# An antibody interface on glycine cleavage system H protein

The surface this antibody covers combines the target's C-terminal helix and tail, a charged loop near its N terminus, a second helix, and neighboring strands and loops. The target is glycine cleavage system H protein from Spirochaetota, and the binder is an Fv of heavy and light variable domains.

Target sequence: MGSLHFSRDHAWVRIEGSRAVVGISEFARSELGEVSYVELPPAGRRVARGEVVCSIDSLKSASDIYAPLSGTVAEANSRLAGEAGCALVNDDPQGEGWLFALDLEDPSELGELLDPEGYRRYLEEG

Starting Fv: VH: QVQLVQSGAEVKKPGASVKVSCKAFGYTFTDGYIHWVRQAPGQGLEWVGWINPEDGKTRYAQKFQGRVTMTRDTSISTAYMELSRLRSDDTAVYYCARRESIMQPYFDSWGQGTMVTVSS VL: DIQMTQSPSSVSASVGDRVTIACQASQYVSAALNWYQQRPGKAPQLLIYKASRLQSGVPSRFSGSGSGTDFTLTINSLQPEDFATYYCQQSLYRPTTFGGGTKLEIK

Computed backbone of the complex, before any changes:
Amino acid sequence: MGSLHFSRDHAWVRIEGSRAVVGISEFARSELGEVSYVELPPAGRRVARGEVVCSIDSLKSASDIYAPLSGTVAEANSRLAGEAGCALVNDDPQGEGWLFALDLEDPSELGELLDPEGYRRYLEEG
Amino acid sequence: QVQLVQSGAEVKKPGASVKVSCKAFGYTFTDGYIHWVRQAPGQGLEWVGWINPEDGKTRYAQKFQGRVTMTRDTSISTAYMELSRLRSDDTAVYYCARRESIMQPYFDSWGQGTMVTVSS
Amino acid sequence: DIQMTQSPSSVSASVGDRVTIACQASQYVSAALNWYQQRPGKAPQLLIYKASRLQSGVPSRFSGSGSGTDFTLTINSLQPEDFATYYCQQSLYRPTTFGGGTKLEIK
Repeated sequence: MGSLHFSRDHAWVRIEGSRAVVGISEFARSELGEVSYVELPPAGRRVARGEVVCSIDSLKSASDIYAPLSGTVAEANSRLAGEAGCALVNDDPQGEGWLFALDLEDPSELGELLDPEGYRRYLEEG
Repeated sequence: QVQLVQSGAEVKKPGASVKVSCKAFGYTFTDGYIHWVRQAPGQGLEWVGWINPEDGKTRYAQKFQGRVTMTRDTSISTAYMELSRLRSDDTAVYYCARRESIMQPYFDSWGQGTMVTVSS
Repeated sequence: DIQMTQSPSSVSASVGDRVTIACQASQYVSAALNWYQQRPGKAPQLLIYKASRLQSGVPSRFSGSGSGTDFTLTINSLQPEDFATYYCQQSLYRPTTFGGGTKLEIK
């Protein structure tokens, strides 16, 4: 339970036991514009913190999404498949529009993430 | 294609001010941040600050706080950097550079540079 | 501020050589590490962003690797146009900071 954590690469993280649910922040979604496609990682893939995990296409650009924490992809949000799925990311990026979940390799990495107020300050510093 | 064109070289005396311009081409000027980076002769790159052309918000490196002012004129797609109370160690090439968005935190286009020489 | 240390400060090499340039951040910067090339008398140009992604138009002989604090730029089979100064830049923490540069000279 608790508030979301944020990476400086604009991913949010919600901790659920030893598992982290990951998506893009509302700020990132707004900067990208309307999302038209999400390429999700396969289950079982191991990622290091800072590694490209997946990508998002929008009308304005394509953007890489970087792992906020090291771990193994436990699952990806299967509801994002197909055209209707991008509405989840567009309408509720910090909830139903989650992208993937990680089984965490090193929980101490959480200390490097920002709480909501820290993320707000980070955005204001431009 | 994106292009940033800067004003010409300046020679100034200590205590004076200089204002360098950076005109943008090939993209919507308000969609990206303009950063200023300087390079003293034979030295590396030093960040000076940025301006967001959309709203005019600025951020300056601590070293330049109080001496630098960044502005823009969106009607002519031009950013400006003014450095006051010049001293000899301000002698450098001043570059403007584009950061497309906060999501793309790297400088994908650079102006050609403006040499500012401060000498007595 | 994050200190960025490049090594070596200069290197001499011949056309066709493989060169590796190192960049070390004073603290963790994730993969938010960019590389720029600056030819003599010219503005810097973006080569690599996010540690390993080639900018459009950059030849495939350039590559970048690393995450966290230790990063490398590798140039395979040097060409005459590659003799320049190379700078790394971290872009995770504010203010953004640059390495001191590595000058690549013809042997």

All structures and binding changes are computed, not measured, and reflect a prediction model's assessment of each variant's interface. Numbering runs sequentially along each chain. Each round is compared with the parent sequence, the best design up to that point.

## The C-terminal helix and the Arg8–His10 loop

The first round makes heavy K57R in CDR-H2, which is predicted to be deleterious. Heavy Lys57 hydrogen-bonds to the backbone of target Glu124. Arginine keeps the charge, but its broad guanidinium group may fit less well. The variant has no reliably modelled binding mode against which to check that idea.

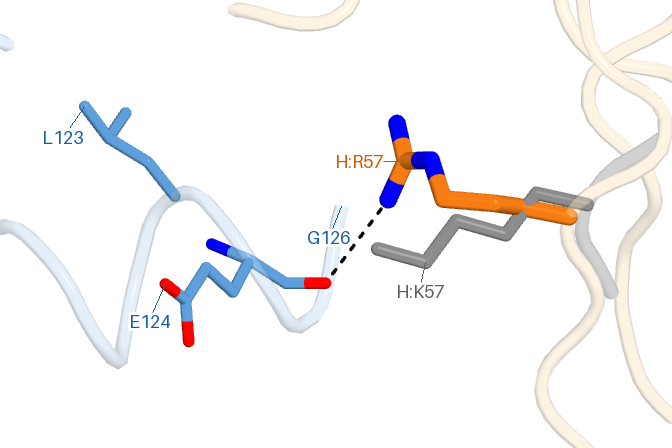
Heavy K57R is shown near target Leu123, Glu124 and Gly126, with the old side chain gray, the new one orange and the target's residues blue. Dashes in these pictures mark polar contacts in a single prediction; some don't hold up in repeat predictions, and the text doesn't count them.

Light L92G, in CDR-L3, gives a poorer predicted binder. Light Leu92 rests against target Arg8 while its backbone hydrogen-bonds to target Tyr122. The mutant cannot be placed with confidence, but glycine removes the packing side chain and probably loosens the loop.

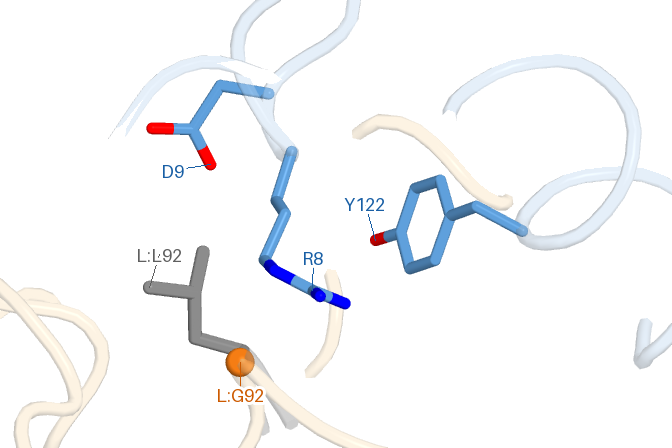
Light L92G is shown with target Arg8, Asp9 and Tyr122.

With heavy M103L in CDR-H3, predicted affinity is lower. Heavy Met103 lies against target His10 and Ala28. Leucine is also hydrophobic, so its shorter, branched shape may be the problem, although its own contacts are uncertain.

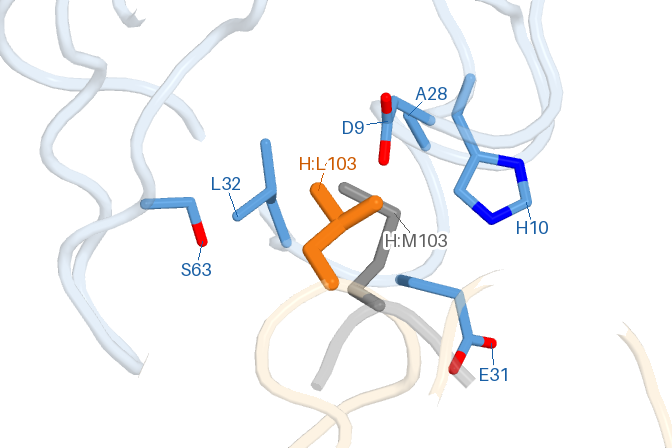
Heavy M103L appears among target residues including His10, Ala28 and Glu31.

The next round combines heavy P105R with light A31P/L92R/Y93H and is predicted to destabilize the complex. In the parent sequence, heavy Pro105 has no consistent target contact, light Ala31 grazes target Gly50, and light Leu92 and Tyr93 both meet target Arg8. Exchanging prolines could reshape the loops, and light Arg92 could repel target Arg8. No dependable pose emerges, and this round cannot assign blame to any one mutation.

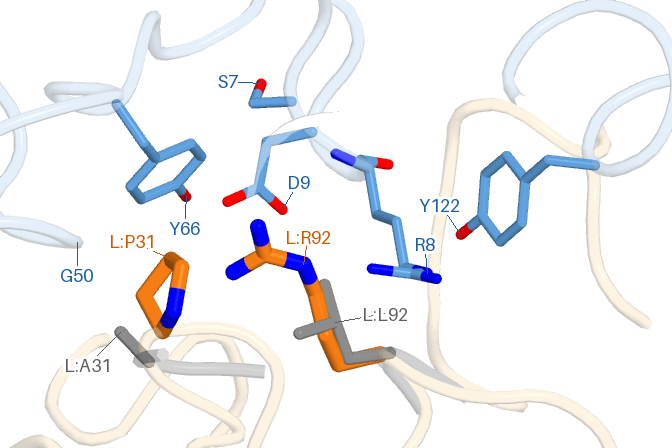
Light A31P/L92R is overlaid on the parent sequence's pose, near target Arg8, Asp9, Gly50, Tyr66 and Tyr122.

## The Gly50 loop and the C-terminal tail

Light A31V, in CDR-L1, is predicted to be deleterious. Light Ala31 only brushes target Gly50, but a slight contact need not mean spare room. Valine may crowd this spot, though its placement is too uncertain to tell. The starting design remains the parent sequence.

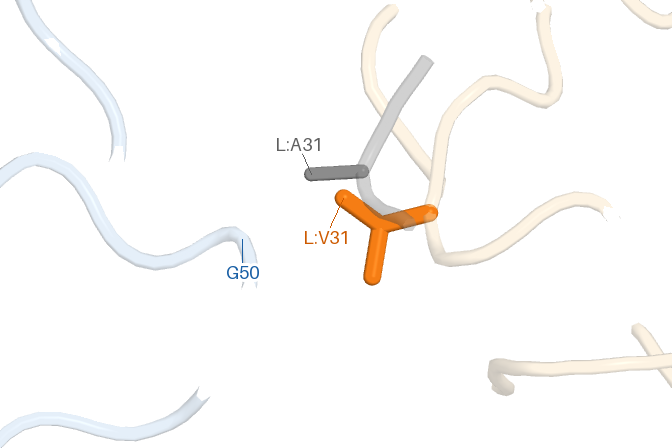
Light A31V is shown beside target Gly50.

Heavy R59K, in CDR-H2, is predicted to be beneficial and is carried forward. Heavy Arg59 hydrogen-bonds to the backbone of target Glu124 and leans on target Glu125. Lysine retains the positive charge and the Glu125 contact but loses the hydrogen bond, so the contacts do not explain the gain.

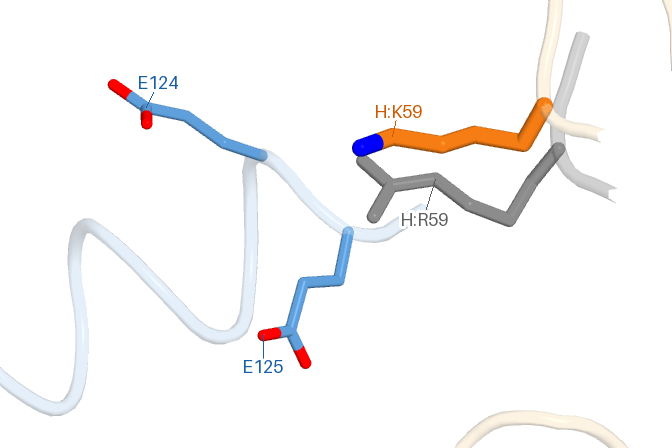
Heavy R59K is shown with target Glu124 and Glu125.

Light R94P, in CDR-L3, lowers predicted affinity. Light Arg94 lies along target Tyr122, Glu125 and Gly126, hydrogen-bonding to Tyr122 and the Gly126 backbone. Proline still touches Tyr122 and Glu125 but cannot donate a hydrogen bond and no longer reaches Gly126. A looser hold on the target's tail is the likely cost.

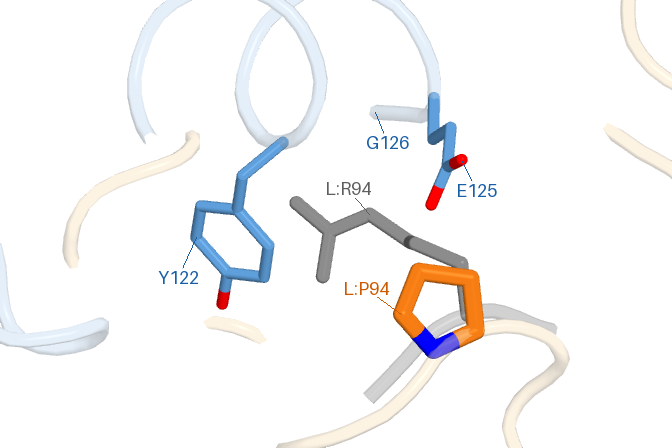
Light R94P is drawn alongside target Tyr122, Glu125 and Gly126.

## CDR-L3 and CDR-H3 around Arg8, Asp9 and His10

Light Y93H on its own yields a better predicted binder and joins the parent sequence. Both tyrosine and histidine pack against target Arg8, so the contacts offer no clear reason, though the smaller ring may fit more comfortably. This mutation was also in the earlier rejected combination, a reminder that a group's outcome need not apply to each member.

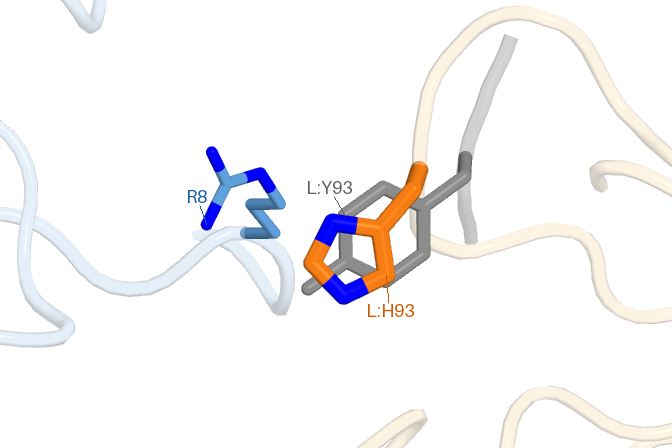
Light Y93H is shown against target Arg8.

Heavy M103V is predicted to destabilize the complex. In the current parent sequence, heavy Met103 contacts target His10, Phe27, Ala28 and Glu31. Valine loses Phe27 while keeping the rest. Together with the leucine result, this suggests that the site favors methionine's long, flexible chain over branched hydrophobic ones.

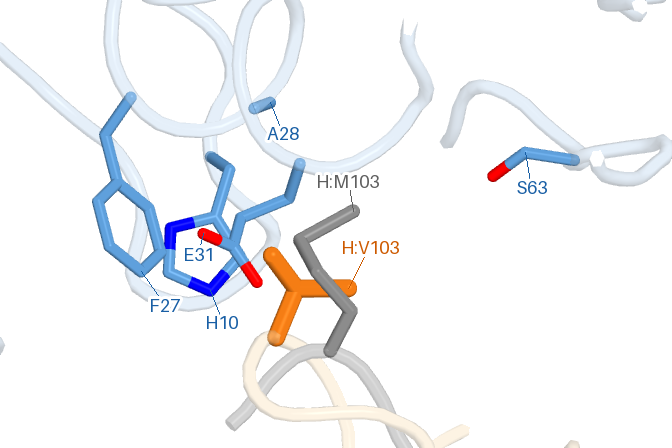
Heavy M103V appears with target His10, Phe27, Ala28, Glu31 and Ser63.

With light L92Y, predicted affinity is much higher, and the variant becomes the parent sequence. Tyrosine preserves leucine's packing against target Arg8 and the backbone hydrogen bond to target Tyr122, while extending to target Asp9. Elsewhere, heavy Ile102 gains contact with target Leu123, and light His93 loses contact with target Arg8. A broad aromatic face suits packing against arginine and plausibly covers this loop better than leucine does.

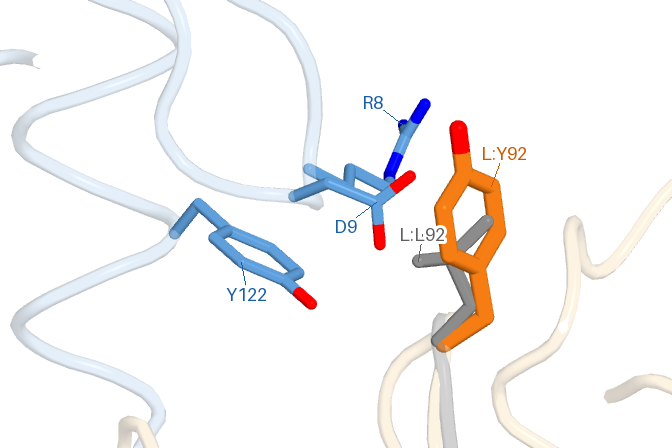
Light L92Y is shown with target Arg8, Asp9 and Tyr122.

Light Y92A is predicted to be strongly deleterious. A methyl group replaces the ring that covers target Arg8 and Asp9, and the model no longer settles on a trustworthy complex. As with glycine, there is probably too little side chain to pack against the loop.

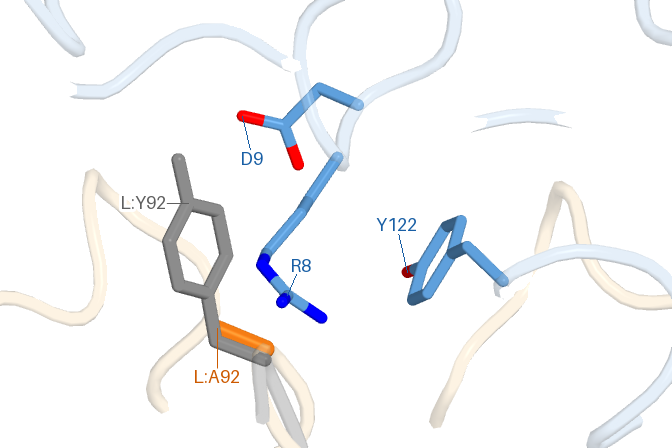
Light Y92A is drawn near target Arg8, Asp9 and Tyr122.

Light Y92R makes a far poorer predicted binder. Arginine could in principle pair with target Asp9, but it gives up the aromatic packing and brings positive charge close to target Arg8. Repulsion remains a conjecture because the pose is unreliable, but size alone appears insufficient. The parent sequence keeps light Tyr92.

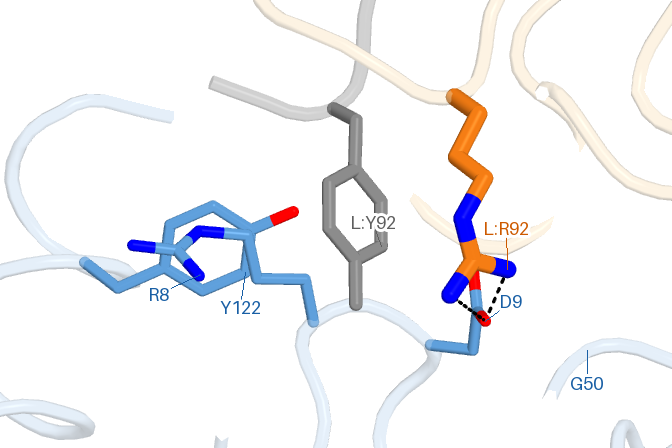
Light Y92R is shown with target Arg8, Asp9, Gly50 and Tyr122.

## Across the site: Glu125, Phe27 and Arg8

Heavy K59R, which restores the starting residue, is predicted to be about neutral, leaving the parent sequence unchanged. Arginine keeps the contact with target Glu125 and recovers its hydrogen bond to the target Glu124 backbone, while heavy Lys57 loses its own bond to that backbone. The changes may offset each other, and lysine's earlier advantage seems to depend on the surrounding sequence.

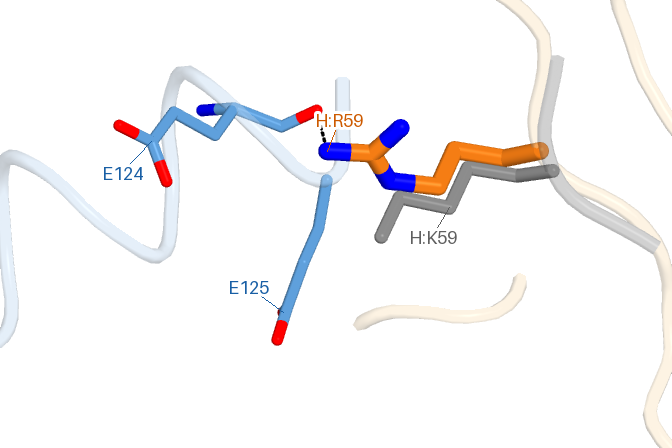
Heavy K59R is shown beside target Glu124 and Glu125.

Heavy K59R/I102M with light A32S/Y92F is predicted to stabilize the complex, and all four mutations are carried forward. Heavy Arg59 touches target Glu125 as lysine did, while heavy Lys57 loses its hydrogen bond to the target Glu124 backbone. Heavy Met102 takes over isoleucine's contacts with target Phe27, Leu123 and Gly126. Light Ser32 just reaches target Asp9, whereas alanine had no lasting contact.

Light Phe92 retains the packing against target Arg8 and Asp9 and the backbone bond to target Tyr122, suggesting that tyrosine's hydroxyl is dispensable. The contacts change little overall, and no single mutation can be credited with the gain.

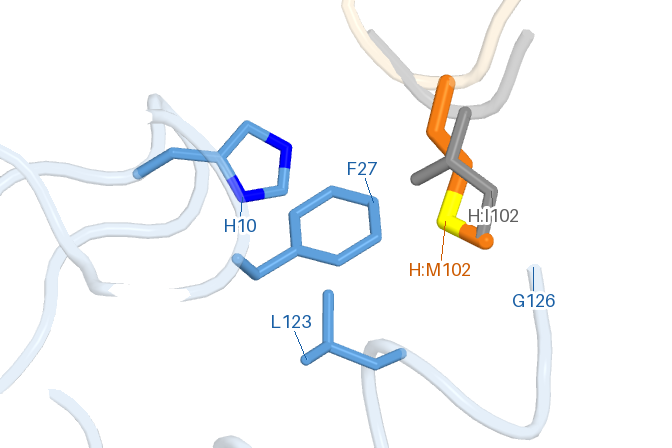
Heavy I102M appears with target His10, Phe27, Leu123 and Gly126.

After light H93N, predicted affinity is much lower. Light His93 again packs against target Arg8 in this parent sequence, whereas asparagine hardly reaches it. Light Phe92 also loses its backbone hydrogen bond to target Tyr122, and heavy Trp50 loses its bond to the target Glu125 backbone, although heavy Lys57 regains its bond to target Glu124. A ring at light position 93 may therefore help seat the wider interface.

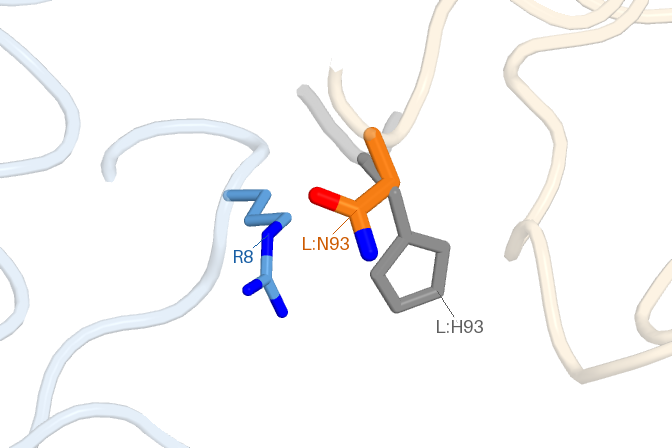
Light H93N is shown next to target Arg8.

Heavy M102W with light F92W/H93D/R94S is predicted to be strongly deleterious and is not kept. The antibody shifts on the target. Heavy Trp102 retains target Phe27 but trades Leu123 and Gly126 for His10, Glu31, Leu32 and Ser63, with a backbone hydrogen bond to His10. Meanwhile, heavy Met103 loses target His10, Ala28 and Glu31.

Light Trp92 packs against target Arg8 and bonds to it through the backbone, but loses target Asp9 and Tyr122. Light Asp93 forms a salt bridge with target Arg8, and light Ser94 retains only target Glu125. New hydrogen bonds link heavy Ser101 to target Glu31 and heavy Gln104 to target Asp9, and light Tyr28 meets target Glu112. These additions apparently cannot offset the lost packing and hold on the tail, though the mutations' separate effects are unknown.

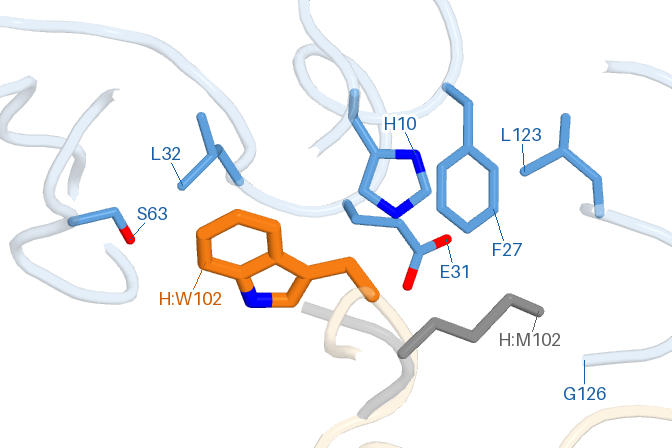
Heavy M102W is drawn among target His10, Phe27, Glu31, Leu32, Ser63, Leu123 and Gly126.

## The whole interface

The best design overall carries heavy I102M and light A32S/L92F/Y93H, with heavy position 59 back at arginine. It is a far better predicted binder than the start, and its interface is modelled with confidence.

Final Fv: VH: QVQLVQSGAEVKKPGASVKVSCKAFGYTFTDGYIHWVRQAPGQGLEWVGWINPEDGKTRYAQKFQGRVTMTRDTSISTAYMELSRLRSDDTAVYYCARRESMMQPYFDSWGQGTMVTVSS VL: DIQMTQSPSSVSASVGDRVTIACQASQYVSASLNWYQQRPGKAPQLLIYKASRLQSGVPSRFSGSGSGTDFTLTINSLQPEDFATYYCQQSFHRPTTFGGGTKLEIK

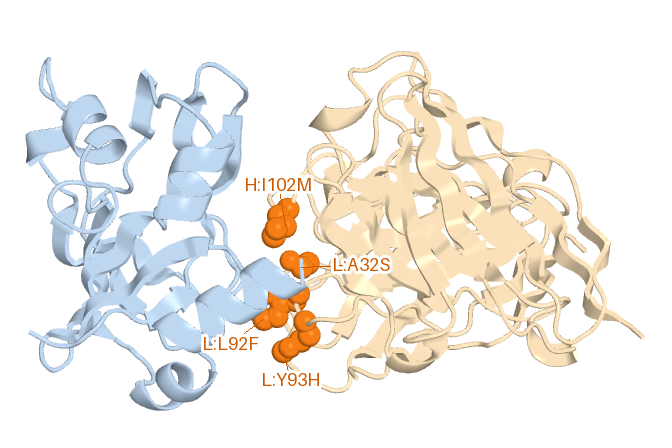
The final complex shows the target in pale blue, the binder in pale orange and the side chains that differ from the start as orange spheres.

The predictions favor a binder that covers the target's Arg8–Asp9 loop with rings while holding its C-terminal tail with hydrogen bonds. In CDR-L3, that means tyrosine or phenylalanine at light 92, histidine at light 93 and arginine at light 94. Around target Phe27, they favor hydrophobic packing from methionine at heavy 103 and methionine or isoleucine at heavy 102. Near target Glu124 and Glu125, lysine is preferred to arginine at heavy 57, while heavy 59 accepts either.

Other modelled contacts remain untested by mutation. Heavy Trp50 and Arg99 hydrogen-bond to the tail's backbone, light Tyr28 to the backbone of target Arg49 and Gly50, and light Ser30 to target Asp9, while light Arg53 forms a salt bridge with target Asp64.

The predictions disfavor tiny or positively charged residues at light 92, asparagine at light 93, proline at light 94, valine at light 31 and branched replacements at heavy 103. They also caution against combinations that gain polar contacts at the expense of the packing and the hold on the tail.